A minibinder against a bis(5'-nucleosyl)-tetraphosphatase

An arginine on a target helix lay against the tail of a 72-residue minibinder, at a site it shared with several other arginines and two phenylalanines. The target was the asymmetrical bis(5'-nucleosyl)-tetraphosphatase of the Patescibacteria group.

Target sequence: MREISAGIIIYRRTKDGPKFLLLYHGGRYWNFPKGKIGDKEARETAFRAALREVREETGLSARDLRFNNRFKVYDRFIYTREKNKIFKIVVYYLAETRQGEIKISEEHSGFGWFLYRDALRMLIHKNLRENLKKANEIVQGKSLRRRKESPAR

Starting binder: MKEELTEEEFEKIMALLLAYASSPRVREIFRGMIEHPEQFKRAALEVLKQVLDDEMAIELLAELIEEYLEDQ

In silico complex, binder last:
């Protein structure tokens, strides 16, 4: 693997329902908070990287987050740079926060707390929408009887 | 009066630390346990309340101890 990133799908409960945190990157697109693994630390785990990057990008620290270990999902991307194929993987965890105040970093031009349906509209990539859908199923407390992904889907 | 770890909860934390003794952060956790028992208890209780795998629990425990110590 050439490039691995880790992030956290973060939500907070409000009187209008659960809202998900999205960051607006470079005036171009909305995404979950994330960053590269092992950029500075040789033995950094994916989870530690996710905590560090979220703190850097949003100001939310580990004590602001309550995690769910039944949620760990992956995005995979392949692109070409300088005649080389780059394999990129992003790992996402899921956490609740009660802290709605966000201190975005310089590389982001904004943020928002979105209800599920609105967050789906902001996320243009199918994989991100699928990950949000999986996260929302957990957040809504859906039973283990939820439909398994079938080969036909 | 603060919340206390039950014997069962303490045993769970010790088993986790033993299973991950080679982790570079376990020394920090032991130090926090011995030198700062109130901060260790709070961090341990927070971790035990979450649904985490063992690796995540170790990393989160270490981060919480560091954060509590930063606050003094």
């Amino acid at each position: 693997m050439r490039e691995i990133s880790a992030g956290i799908i973060i939500y907070r409960r409000t009187k209008d329902g659960p809202k998900f945190l999205l960051l607006y990157h470079g005036g171009r697109y909305w995404n979950f908070p994330k960053g590269k693994i092992g950029d500075k630390e040789a033995r950094e785990t994916a989870f530690r990287a996710a905590l560090r990057e979220v703190r850097e990008e949003t100001g939310l620290s580990a004590r602001d987050l309550r995690f769910n270990n039944r949620f760990k999902v992956y995005d995979r991307f392949i692109y070409t740079r300088e005649k080389n194929k780059i394999f990129k993987i992003v790992v996402y965890y899921l956490a609740e926060t009660r802290q709605g105040e966000i201190k975005i970093s310089e590389e982001h031009s904004g943020f928002g707390w979105f209800l599920y349906r609105d967050a789906l509209r902001m996320l243009i990539h199918k994989n991100l929408r699928e990950n949000l859908k999986k996260a929302n199923e957990i957040v809504q407390g859906k039973s283990l009887r939820r439909r398994k992904e079938s080969p036909a889907r | 009066m603060k919340e206390e770890l039950t014997e069962e909860e303490f045993e769970k934390i010790m088993a986790l630390l033993l299973a991950y003794a080679s982790s570079p952060r376990v020394r920090e956790i032991f130090r926090g346990m011995i030198e700062h028992p109130e901060q260790f208890k709070r961090a341990a209780l927070e971790v035990l309340k979450q649904v985490l795998d063992d690796e995540m629990a170790i990393e989160l425990l270490a981060e919480l101890i560091e954060e509590y110590l930063e606050d003094q």

All structures and changes in binding were predicted by computation, and none was confirmed by measurement. Each mutant was made from the incumbent, the best design up to that point, and its edits were carried forward only if it took the incumbent's place.

The first mutant was Q50W+E59V+L60I+Y68A. Binder Q50 had hydrogen-bonded to the backbone of target F67, E59 had rested on target F47 and R48, L60 had grazed target F47, and Y68 had leaned on target R63. Relative to the incumbent, this mutant was predicted to bind worse. It could not be placed reliably, but losing the hydrogen bond and an acid beside an arginine may have contributed.

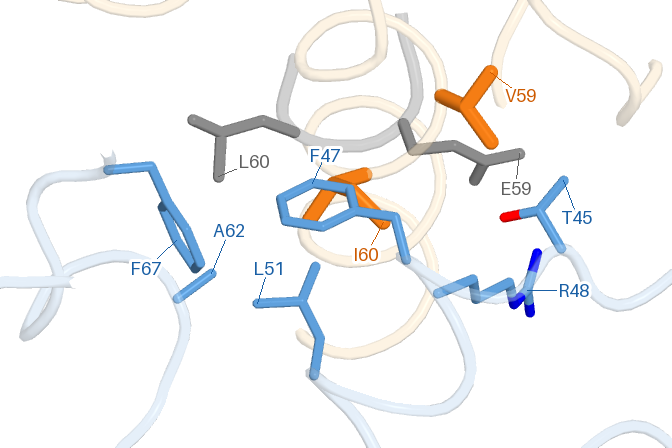
E59V+L60I overlaid on the earlier pose near target F47 and R48, with old side chains gray, new ones orange and target residues blue. These views use one predicted model apiece and draw its polar contacts as dashes; the text follows the consensus of the predictions, so the two can differ.

In V51G+D53S+E63Y, the replaced valine had touched target N69, the aspartate had paired with target K72, and the glutamate had met target A62. This variant was predicted to bind more weakly than the incumbent. Its pose was uncertain, though the bulky tyrosine may have fitted poorly.

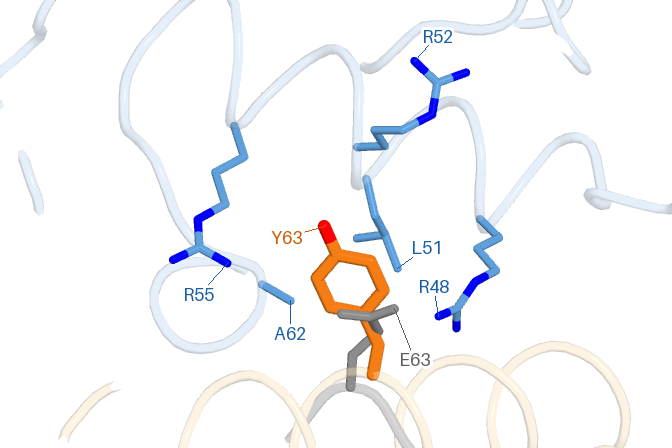
E63Y with target L51, R55 and A62.

A21K+G32L+D53N changed two positions without steady target contact and neutralized the aspartate paired with target K72. The resulting binder was expected to bind more strongly and became the incumbent. Binder N53 only brushed target N69, and binder M56 lost its contact with target Y93. The salt bridge thus seemed dispensable, but the contacts did not explain the gain.

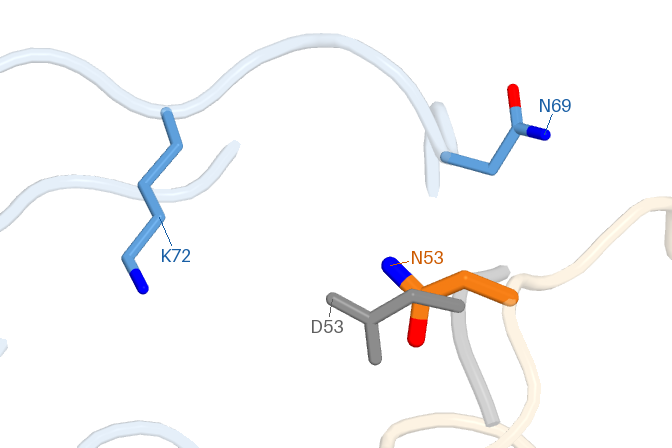
D53N with target N69 and K72.

M56I+Y68Q+D71N replaced the methionine lying on target F47 and F67, along with the ring and an acid that met target R63. Relative to the incumbent, it was predicted to bind far worse. No dependable pose emerged. Branched isoleucine may have suited the aromatic patch less than flexible methionine, and asparagine could not form a salt bridge.

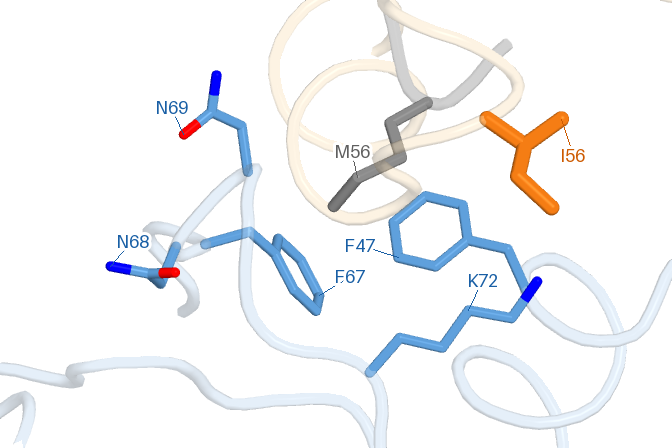
M56I overlaid on the earlier pose near target F47 and F67.

E67I+Y68Q+D71I altered three partners of target R63. Binder E67 had paired with its charge while hydrogen-bonding to target S61 and the backbone of target A62 and R63. The variant's computed binding was far weaker than the incumbent's. Its placement was unresolved, plausibly because isoleucines could replace none of the polar bonds.

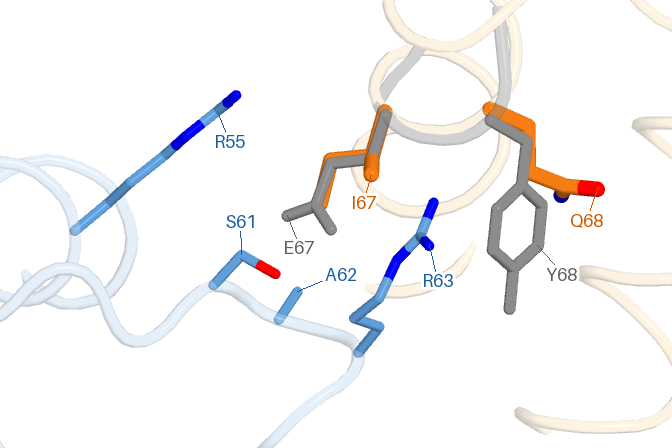
E67I+Y68Q with target S61, A62 and R63.

In Q39P+E46I+V51G+Y68F, binder Q39 had lacked a steady partner, E46 had grazed target R66, V51 had grazed target F67 and N69, and Y68 had rested on target R63. This binder was predicted to bind more strongly, and all four edits were kept. The backbone of binder G51 now hydrogen-bonded to target N69, while F68 preserved the ring contact. Binder L52 also settled against target N69, and M56 regained target Y93. Glycine may have let the loop fit more closely, although its effect was not isolated.

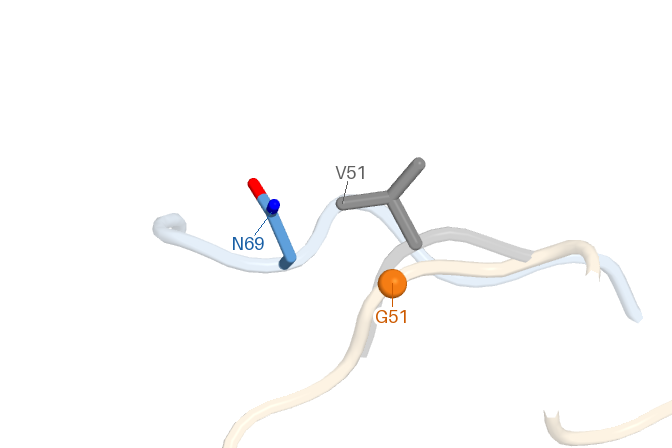
V51G with target N69.

R25V+D71I removed an arginine lying against the like-charged target R48 and an aspartate paired with target R63. Relative to the incumbent, it was expected to bind worse. The valine had no steady contact, and the isoleucine scarcely reached target R63. Despite new hydrogen bonds to the target backbone elsewhere, binder E67 lost its bond to target S61 and M56 left target Y93. The missing salt bridge perhaps outweighed any relief of repulsion.

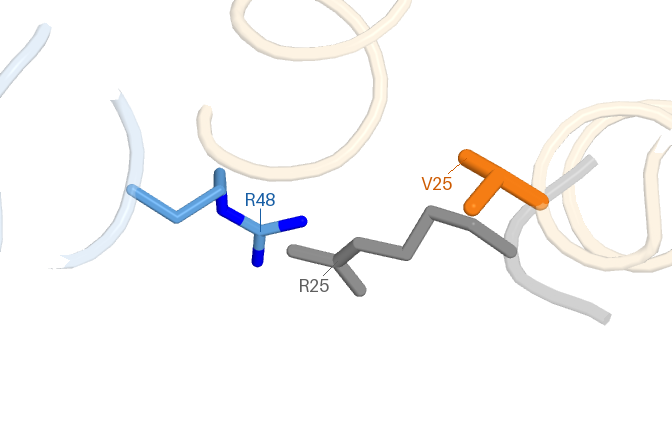
R25V with target R48.

R25Y+E59N+E67W changed the same arginine, the glutamate hydrogen-bonded to target T45, and the glutamate held by target S61, A62 and R63. Against the incumbent, the variant was modelled as a much weaker binder. No reliable complex resulted; tryptophan was presumably unable to reproduce the carboxylate's network of bonds.

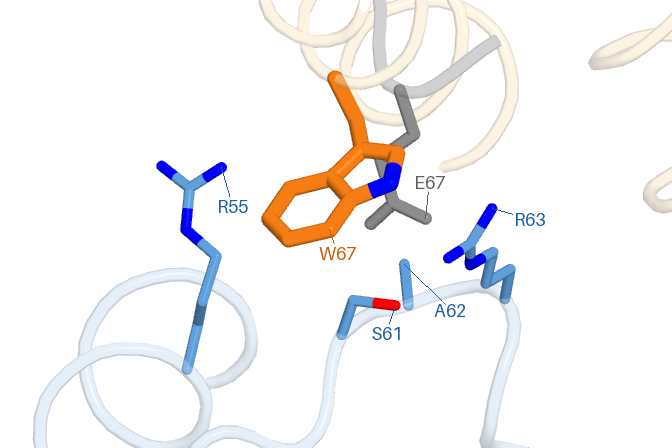
E67W with target S61, A62 and R63.

In Q50Y+N53L+M56Y+F68E, binder Q50 had engaged target R66 and F67, N53 had brushed target N69, M56 had covered the aromatic patch, and F68 had leaned on target R63. This binder was expected to bind far more weakly than the incumbent. Without a trustworthy pose, crowding of the patch by tyrosine was only one possible cause.

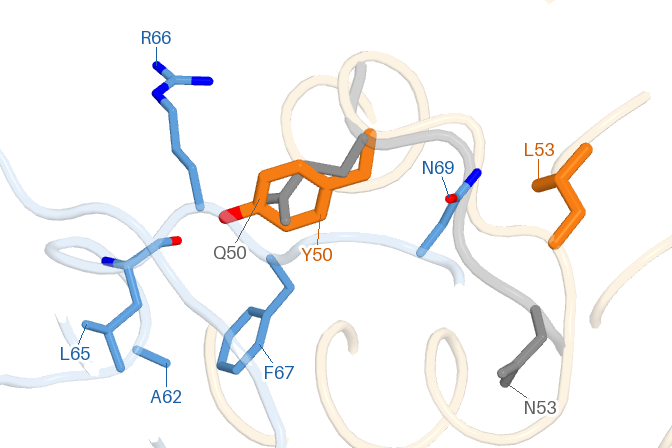
Q50Y+N53L overlaid on the earlier pose near target R66, F67 and N69.

E67K+D71E edited both acids paired with target R63, reversing one charge and lengthening the other side chain. Relative to the incumbent, its computed binding was far worse. The pose was undetermined, but a lysine facing an arginine seemed a likelier cause than the longer acid.

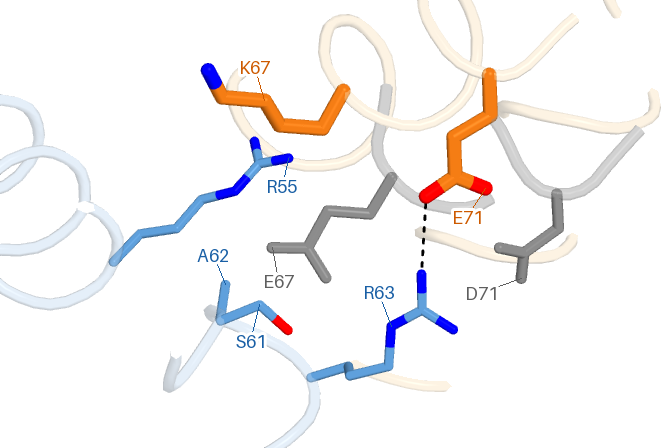
E67K+D71E with target R55, S61 and R63.

M56I+E67R+E70A+D71T replaced the methionine on the aromatic patch and three acids paired with target R55 or R63. The variant was predicted to bind much more weakly than the incumbent. It found no convincing position, as might follow from stripping negative charge from a helix facing arginines.

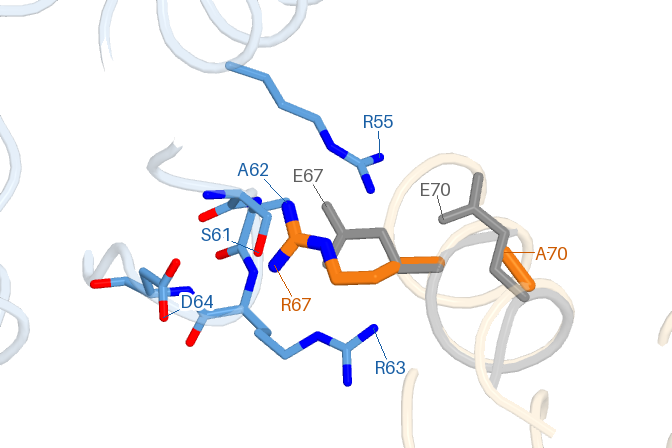
E67R+E70A overlaid on the earlier pose near target R55 and R63.

In L52M+M56F+L60E+E67D, binder L52 had touched target N69, M56 had covered the aromatic patch, L60 had skimmed it, and E67 had bonded to target S61, A62 and R63. Computed binding fell far below the incumbent's, and the geometry was uncertain. Aspartate may have been too short despite its charge, or the new glutamate unwelcome among hydrophobic groups.

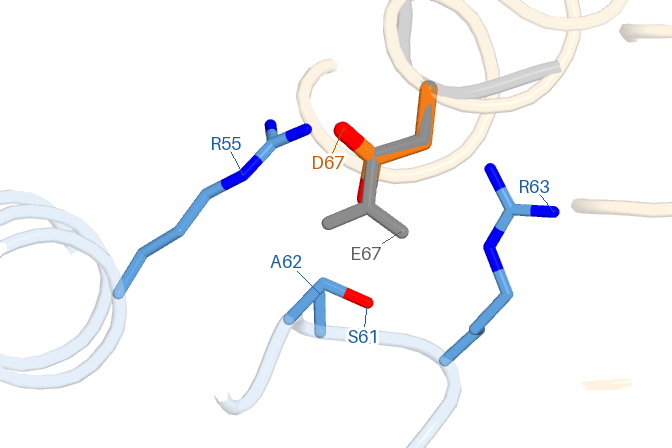
E67D overlaid on the earlier pose near target S61, A62 and R63.

E7P+F40A+K49E+E63A changed three residues without steady target contact, plus a glutamate that had touched target L51 and A62 and paired with target R55. Relative to the incumbent, it was predicted to bind better, and it took over. Binder E49 formed a salt bridge with target R66, while A63 made only glancing contacts. Turning a lysine into an acid near that arginine was a plausible source of the gain, though it was never tested alone.

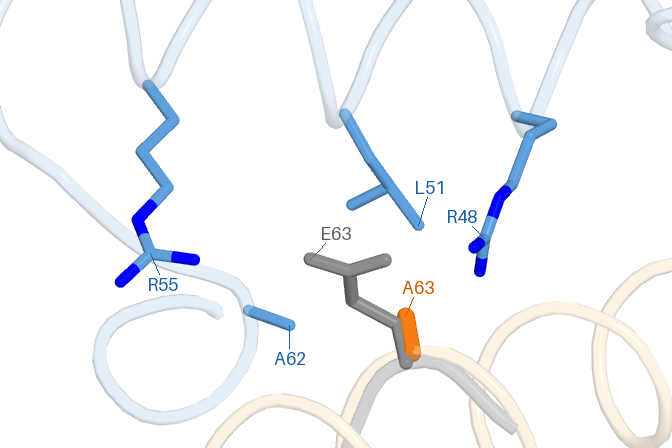
E63A with target L51, R55 and A62.

K2S+L18E+E28Q+L69A involved no binder residue in steady contact with the target. Variant and incumbent were predicted to bind about equally, so the incumbent stayed. The new side chains found no lasting partners either, consistent with that result.

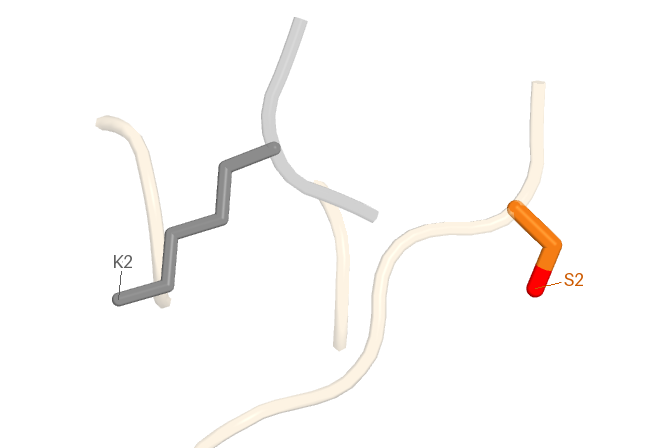
K2S, with the old binder overlaid on the new pose and no target residue near enough to draw.

In I46W+Q50F+E67W+D71Y, aromatics replaced an isoleucine without steady contact, the glutamine bonded to target F67, and both acids paired with target R63. This binder was expected to bind far more weakly than the incumbent. It could not be positioned with confidence; the added bulk apparently did not compensate for the polar groups removed.

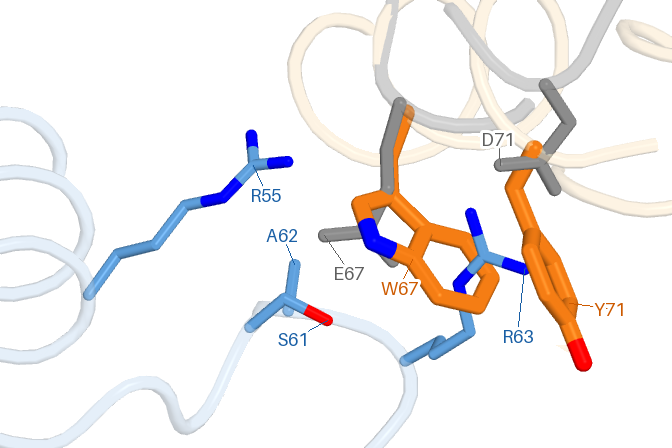
E67W+D71Y overlaid on the earlier pose near target S61 and R63.

I46Q+E49W+E66D+E70D changed that same isoleucine and the glutamates paired with target R66, R48 and R55, respectively. Relative to the incumbent, its modelled binding was far worse. No clear pose was available, but removing one acid and shortening two could have disrupted all three salt bridges.

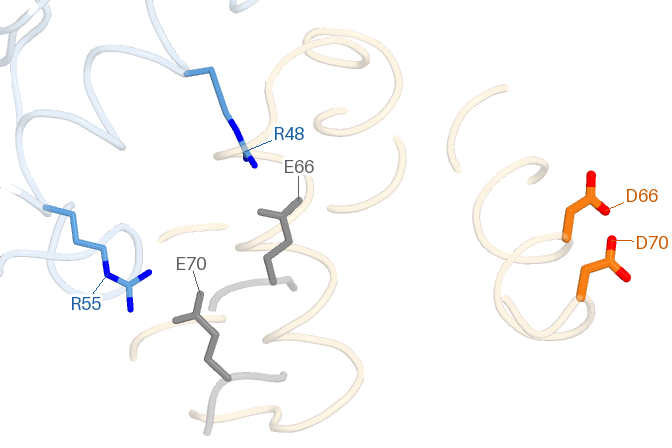
E66D+E70D overlaid on the earlier pose near target R48 and R55.

F10R+E28Q altered residues in the binder's first two helices, neither in steady contact with the target. The variant was predicted to bind more tightly than the incumbent and replaced it. Neither new residue gained a lasting partner, so the contacts left the improvement unexplained.

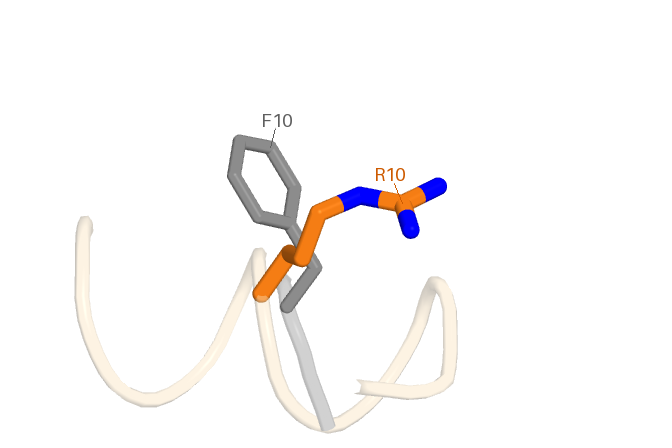
F10R, with no target residue near enough to draw.

That mutant was the best overall, with far better predicted binding than the start and a confidently modelled interface. It carried E7P+F10R+A21K+E28Q+G32L+Q39P+F40A+E46I+K49E+V51G+D53N+E63A+Y68F.

Final binder: MKEELTPEEREKIMALLLAYKSSPRVRQIFRLMIEHPEPAKRAALIVLEQGLNDEMAIELLAALIEEFLEDQ

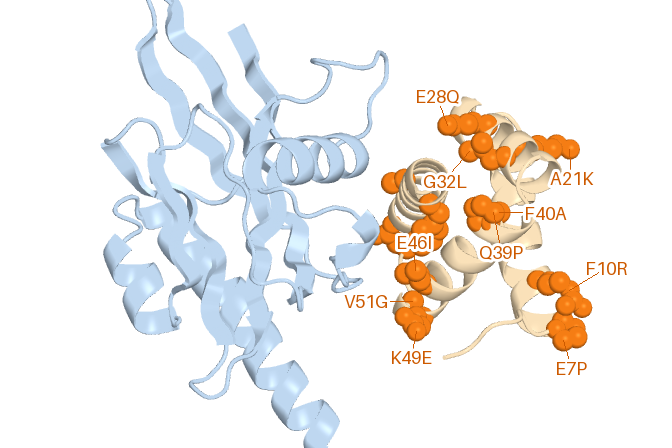
The final complex, with the target pale blue, the binder pale orange and side chains that differ from the start as orange spheres.

The predictions favored a binder that met this target's arginines with acids: binder E49 against target R66, E66 against target R48, E70 against target R55, and E67 and D71 against target R63. Binder E67 appeared central, combining charge with the reach to bond to target S61 and the neighboring backbone. At the aromatic patch of target F47, F67 and Y93, they favored the flexible binder M56, supported by L52 and L60. The favored design also hydrogen-bonded through Q50, G51 and E59 to target F67, N69 and T45, and kept a ring at binder position 68 against target R63.

The predictions argued against replacing binder E67, even with aspartate, and against branched or aromatic residues in place of M56. Every such mutant fared far worse, although each carried other edits too. Removing or shortening several paired acids together was also disfavored, whereas the acids at binder positions 53 and 63 could give way to asparagine and alanine.